Student: The target is a bacterial cytotoxin: MRVARDPQFIREFTALPKTMQERATQKLALFLENPRHPSLRVKKMEGRGNVWEARITRDYRFTFEIIGDLCKLRRIGTHDILKRP

The starting minibinder is: MSPIEILKEFLTELKKAVKNKSSEEELLALLKKYMNKLIYQFLTTEEPPSKSEKKEIRKLASEIVEVGKLAGSKIKAAATKLMSDYLAMVVYQ

This is the structural model for those sequences.
Amino acid sequence: MRVARDPQFIREFTALPKTMQERATQKLALFLENPRHPSLRVKKMEGRGNVWEARITRDYRFTFEIIGDLCKLRRIGTHDILKRP
Amino acid sequence: MSPIEILKEFLTELKKAVKNKSSEEELLALLKKYMNKLIYQFLTTEEPPSKSEKKEIRKLASEIVEVGKLAGSKIKAAATKLMSDYLAMVVYQ
């Protein structure tokens, strides 16, 4: 799986608390190993075509697009990002 | 740290662990440690690697897999998957 990052994702990741950066890193490692892992709770966003969400913690999410074999990382942050995923 | 510096450290530490006959559990933990370092570096950097950096990354990845083979089939498989996933993330754009 190829991975790209939107500039917004880069800024949002850097702004996370460092402990959350570590959790997000571990969740992305898990996603690459097994994107169907139950703890990730991956689901497709309704009405957004190929946009998906994954769970980092109870309060933190990241969103991505799937385009063929490319995963484009879009947003990361609290569940508020789901208003504009 | 650059991705090349991380991969060189990984290669060095893996060679030491294999030479010292580290357990399978210790070797798998080492692979996980360096996967996390590589992903963190990817997530915090804005610039993709250059062509020459990609070439060096592929070379180091191949060397890491070759060292993993010396530790047996489970470590070989884990190192191969780790490096394949990493190369797909940073080289095959």
């Amino acid at each position: 799986m190829r991975v790209a990052r939107d500039p917004q994702f880069i800024r949002e990741f850097t702004a996370l608390p460092k402990t959350m950066q570590e959790r997000a890193t571990q969740k992305l490692a898990l996603f690459l190993e097994n994107p169907r892992h139950p703890s990730l709770r991956v689901k497709k966003m309704e009405g957004r075509g190929n946009v998906w969400e994954a769970r980092i913690t109870r309060d933190y999410r990241f969103t991505f697009e799937i385009i063929g074999d490319l995963c484009k990382l879009r947003r990361i942050g609290t569940h508020d990002i789901l208003k504009r995923p | 740290m650059s991705p090349i510096e991380i991969l060189k450290e990984f290669l060095t530490e893996l060679k030491k662990a294999v030479k010292n006959k580290s357990s399978e559990e210790e070797l798998l933990a080492l692979l996980k440690k360096y996967m996390n370092k590589l992903i963190y570096q990817f997530l915090t950097t804005e610039e993709p690697p250059s062509k020459s950096e990609k070439k060096e990354i592929r070379k180091l990845a191949s060397e890491i897999v070759e060292v993993g083979k010396l530790a047996g089939s489970k470590i070989k498989a884990a190192a191969t998957k780790l490096m394949s996933d990493y190369l797909a993330m940073v080289v095959y754009q």

Tutor: All structures here, and all verdicts on whether binding rises, falls or holds, are computed rather than measured.

Student: First comes L43H+E46D+Q93I. The binder's L43, in helix 2, packs against target F9, F13, T25 and L28, while loop residues E46 and Q93 contact target I10 and V3. True or false: predicted binding is weaker than at the start.

Tutor: True, far weaker, with no reliable pose. Polar histidine may suit that greasy patch poorly, though the substitutions aren't separable. The start remains the current lead.

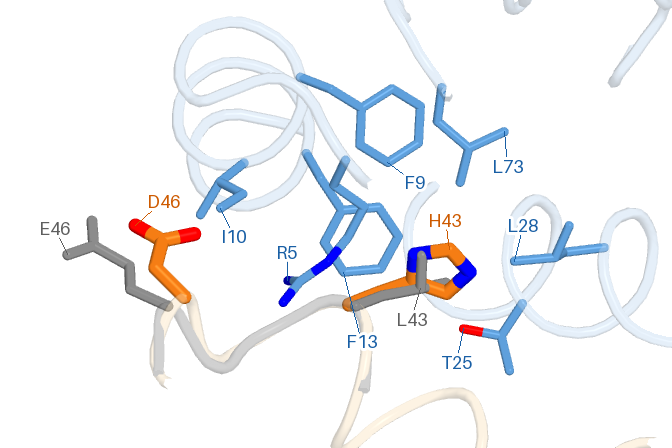
L43H+E46D overlaid on the earlier pose near target F9, I10 and F13, with old side chains gray, new ones orange and target residues blue. These views use one predicted model apiece and draw its polar contacts as dashes; the description keeps to bonds found in a majority of the models.

Student: Binder M35, in helix 2, grazes target L32; E46 meets target I10, and loop residue Y92 target R2. Does M35S+E46I+Y92N weaken or strengthen predicted binding?

Tutor: It weakens it. All the new side chains only skim the target, so lost packing is the likely cost.

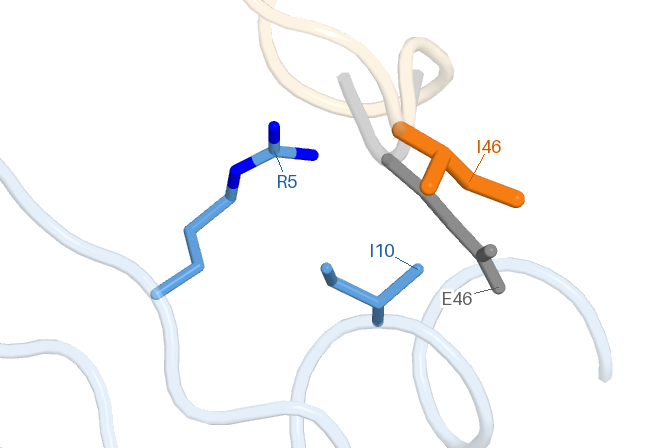
E46I with target R5 and I10.

Student: What's your verdict on F42Y+A88G+Y92K: help, hindrance or neither? F42, in helix 2, lies against target V3 and R5; A88, in helix 4, brushes the target's first residues; Y92 meets R2.

Tutor: A predicted help, and it becomes the current lead. Y42 and G88 both hydrogen-bond to target V3's backbone, while K92 stays against R2. The added hydroxyl and glycine's closer approach plausibly outweigh a lost bond from binder Q93.

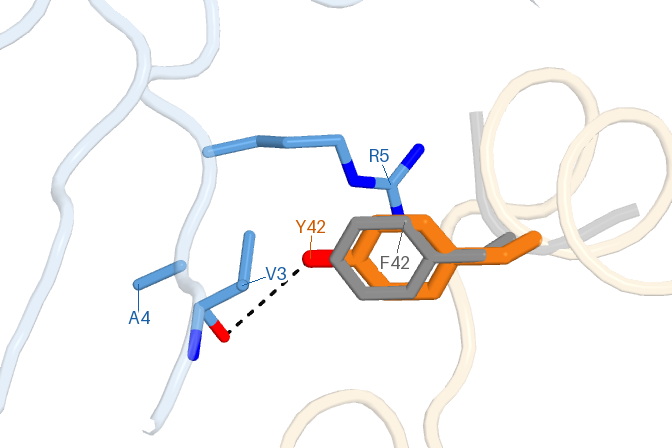
F42Y with target V3, A4 and R5.

Student: Assume Y40K+Y42F+G88A is introduced. Y40, in helix 2, packs on target F13 and T25 and hydrogen-bonds to Q21; Y42 and G88 hold V3. Is binding predicted to drop?

Tutor: Yes, sharply. K40 forms a salt bridge with target E22, apparently poor compensation for losing the tyrosine's contacts and those V3 bonds.

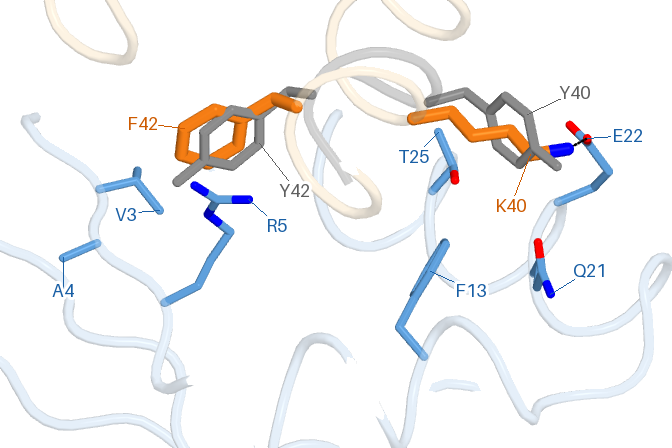
Y40K+Y42F with target V3, F13, Q21 and E22.

Student: Next is L43V+E46R+K92V, at the positions facing target F13, I10 and R2. True or false: modelled binding is looser than the current lead's.

Tutor: True. V43 loses target T25, L28 and a backbone bond to R5. V92 gains packing, but R46 sits near target R11, where like charges may repel.

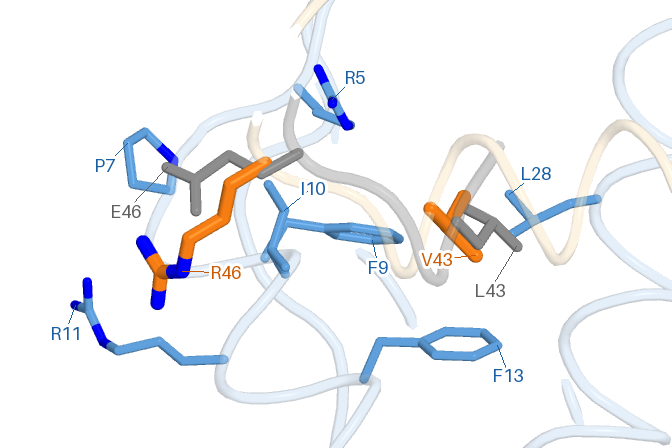
L43V+E46R with target F9, I10, R11 and F13.

Student: In helix 2, I39 contacts target T25, L28 and A29, and T44 contacts F13; in helix 4, D85 meets target L32. Does I39T+T44S+D85T weaken or strengthen predicted binding?

Tutor: It strengthens it, giving a new current lead. T39 and S44 touch less, but T85 adds target E33, and binder M35 settles against target A29. Removing a negative charge near E33 may help, though no substitution is isolated.

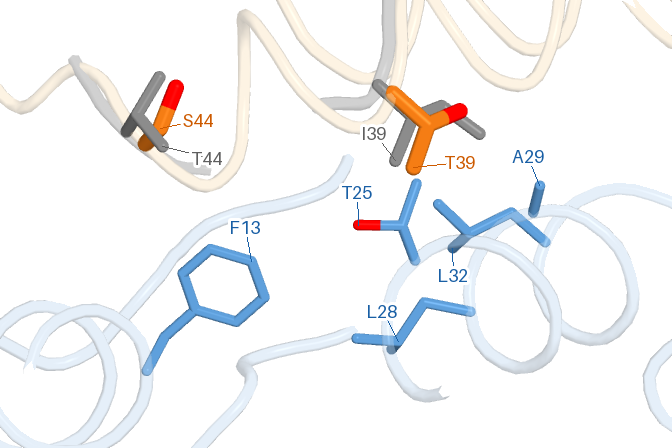
I39T+T44S with target F13, T25, L28 and A29.

Student: Your verdict on T39R+Y40T+S44N? T39 rests on target T25 and A29, Y40 spans F13, Q21 and T25, and S44 grazes F13.

Tutor: A major predicted hindrance. R39 moves to target E33, and T40 keeps only T25. Although N44 packs on F13, losing the aromatic ring and its hydrogen bond probably hurts.

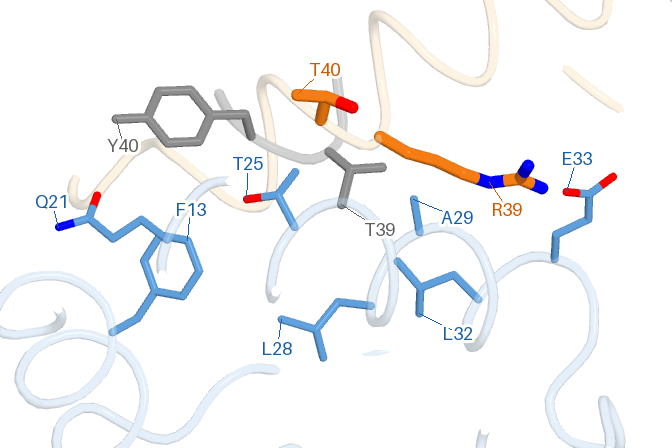
T39R+Y40T with target F13, Q21, T25 and E33.

Student: Suppose we take L43V+K81R+Q93F. L43 fills the target's F9/F13 patch, K81 in helix 4 bonds to target E33's backbone, and Q93 skims R2. Is binding predicted to drop?

Tutor: No, it stays about level, and the current lead stands. V43 retains target F9, F13 and L28, and R81 hardly reaches E33. New packing of F93 on target V3 and A4 may offset the losses.

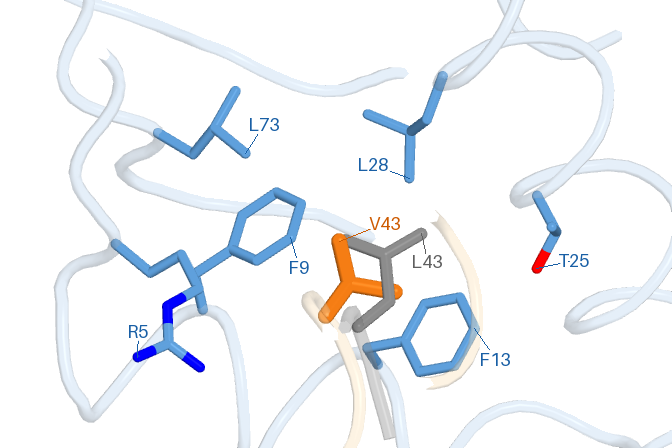
L43V with target F9, F13 and L28.

Student: L43I+S44N+K81E alters that same leucine, the serine by target F13 and the lysine on target E33. True or false: predicted binding falls.

Tutor: True, by a lot. I43 loses target F9 and T25, while N44 packs on F13. Since valine at 43 can be tolerated, I suspect the acidic E81 beside target E33, or the bulkier N44.

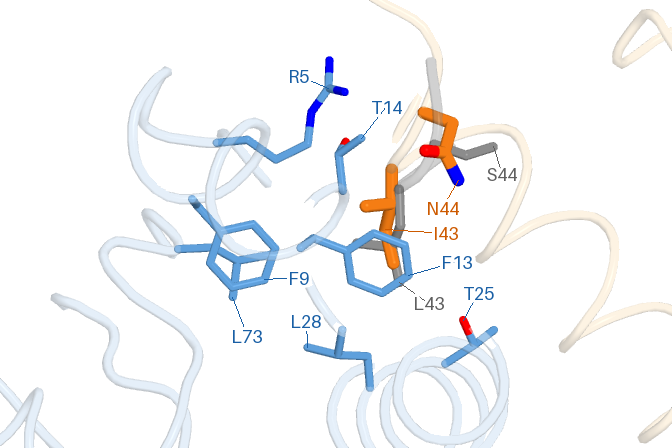
L43I+S44N with target F9, F13 and L28.

Student: Y42 now hydrogen-bonds to target R5, S44 skims F13, and T85 touches L32 and E33. Does Y42F+S44T+T85D weaken or strengthen modelled binding?

Tutor: It weakens it. F42 keeps its packing and backbone bond but loses the other R5 bond, T44 makes only glancing contacts, and D85 loses target E33. The missing hydroxyl and restored charge are plausible causes.

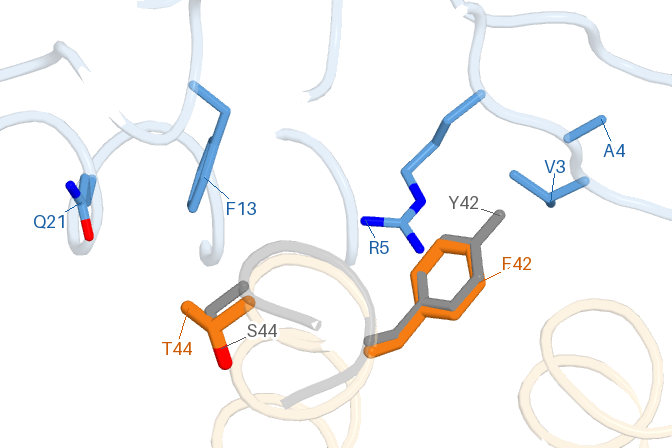
Y42F+S44T with target V3, R5 and F13.

Student: Is M35L+S44M+T85Y a help, a hindrance or neither? The old residues meet target A29, F13 and the L32/E33 pair, respectively.

Tutor: A large predicted hindrance. L35 keeps target A29, M44 packs on F13, and Y85 bonds to the backbones of L32 and E33. Binder K81 loses its hold on E33, but the contacts hardly explain such a fall.

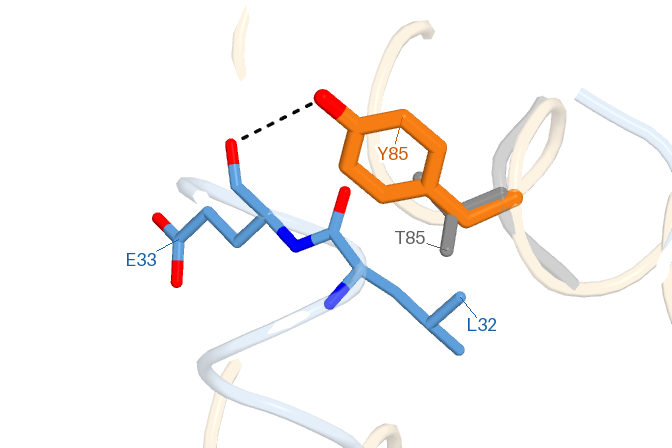
T85Y with target L32 and E33.

Student: Assume Y42M+K81H+M89I. Y42 covers target V3 and R5, K81 holds E33, and M89, in helix 4, packs on target V3 and L32. Is binding predicted to drop?

Tutor: Yes, steeply. H81 and I89 keep similar partners, but M42 loses target V3 and one R5 bond, and binder L43 loses its own bond to R5. Tyrosine may steady this whole stretch.

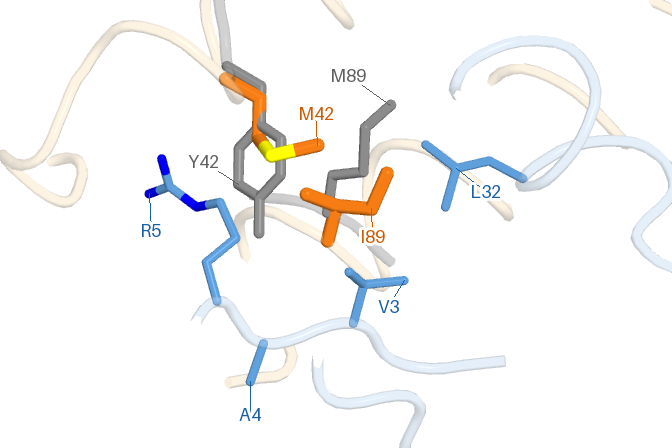
Y42M+M89I with target V3, R5 and L32.

Student: M35I+Y40F+M89F changes residues touching target A29, F13/Q21/T25 and V3/L32. True or false: it is predicted to bind less tightly.

Tutor: True, much less. I35 makes no lasting contact. Both phenylalanines preserve the packing, but F40 cannot bond to target Q21, suggesting that the hydroxyl matters too.

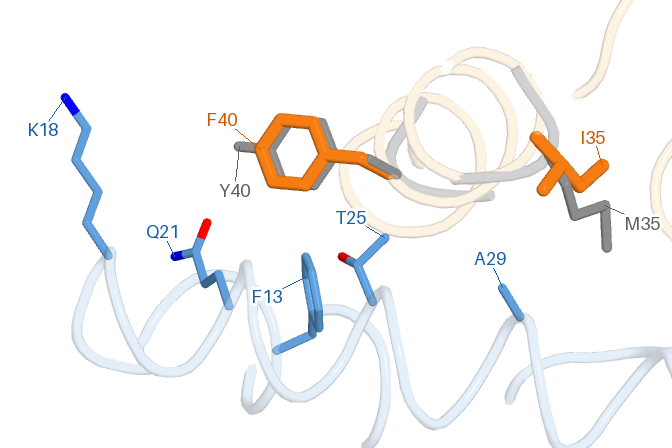
Y40F+M35I with target F13, Q21, T25 and A29.

Student: Does Y42R+T85I+G88A weaken or strengthen predicted binding? Y42 lies on target R5, T85 on L32 and E33, and G88 bonds to V3.

Tutor: It weakens it greatly. I85 keeps its contacts, but R42 puts positive charge beside target R5. A88 again lacks the V3 bond, perhaps because its methyl group holds the backbones apart.

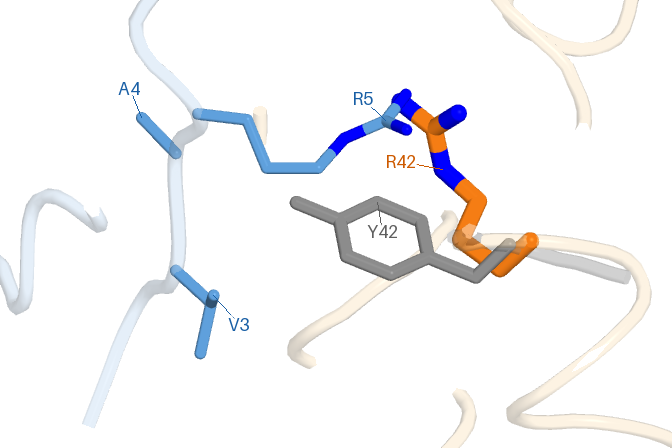
Y42R with target V3, A4 and R5.

Student: And your verdict on Y42E+L43Y+G88I, where the old residues all hydrogen-bond to target R5 or V3?

Tutor: A severe predicted hindrance. No trustworthy pose emerges, so contacts can't explain it. Crowding at 43 and 88, and losing the ring at 42, are possibilities.

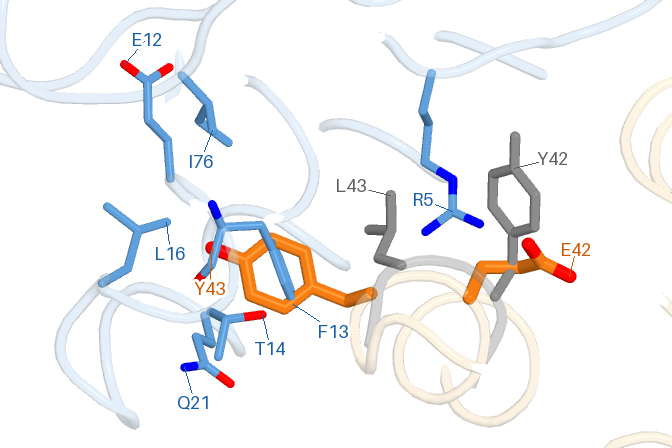
L43Y+Y42E overlaid on the earlier pose near target R5, F13 and Q21.

Student: Suppose M35R+E46Q+K81L comes in. M35 touches target A29, E46 touches I10, and K81 bonds to E33. Is binding predicted to drop?

Tutor: No, it rises, making this the current lead. R35 keeps target A29 and forms a salt bridge with E33, Q46 stays on I10, and L81 packs on E33 without the bond. The charge pair is a likely contributor, though untested alone.

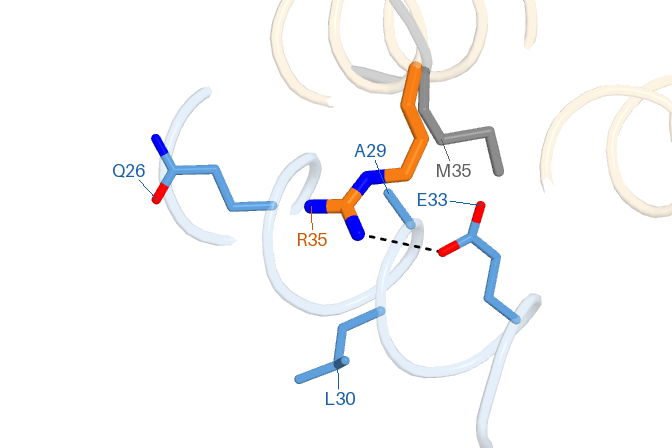
M35R with target A29 and E33.

Student: Take Y42W+L43F+M89E. Y42 and M89 both pack on target V3, and L43 sits against F9 and F13. True or false: modelled binding weakens.

Tutor: True, greatly. F43 reaches further, to target L32 and L73, but loses its R5 backbone bond. W42, E89 and binder G88 all lose target V3, so bulk and charge probably disturb the fit.

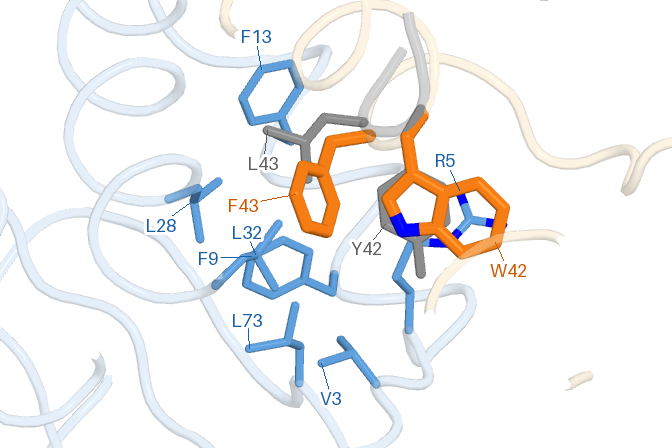
L43F+Y42W with target V3, R5, F9 and F13.

Student: Which design is best overall?

Tutor: The one combining F42Y+A88G+Y92K, I39T+T44S+D85T and M35R+E46Q+K81L. It is predicted to bind far better than the start, with a confidently modelled interface: MSPIEILKEFLTELKKAVKNKSSEEELLALLKKYRNKLTYQYLSTQEPPSKSEKKEIRKLASEIVEVGKLAGSKIKAAATLLMSTYLGMVVKQ

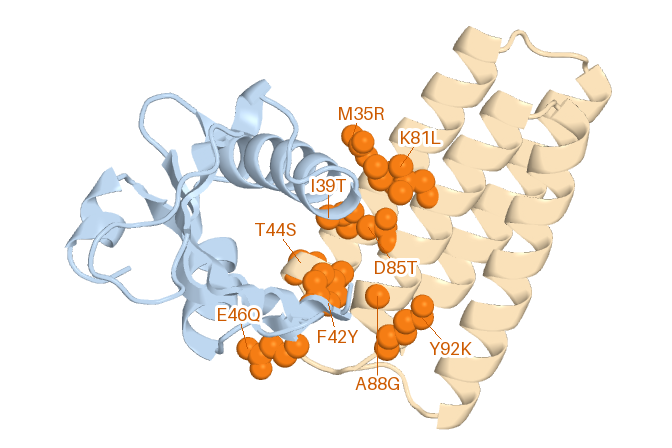
The final complex, with the target pale blue, the binder pale orange and side chains that differ from the start as orange spheres.

Student: So what does this target want from a binder?

Tutor: Because the substitutions come in groups, each preference is an inference. Along the target's V3–R5 strand, the predictions favor tyrosine at binder position 42, glycine at 88 and methionine at 89, with backbone bonds to R5 from 42, 43 and 45. At the target's F9/F13/T25/L28 patch they favor leucine at 43, though valine can be tolerated, beside a tyrosine at 40 that reaches target Q21 and small polar residues at 39 and 44. Near target A29, L32 and E33, they favor arginine at 35, leucine at 81 and threonine at 85.

They disfavor positive charge beside target R5 or R11, acids facing target E33, rings at binder position 43, any side chain at 88, and giving up either tyrosine.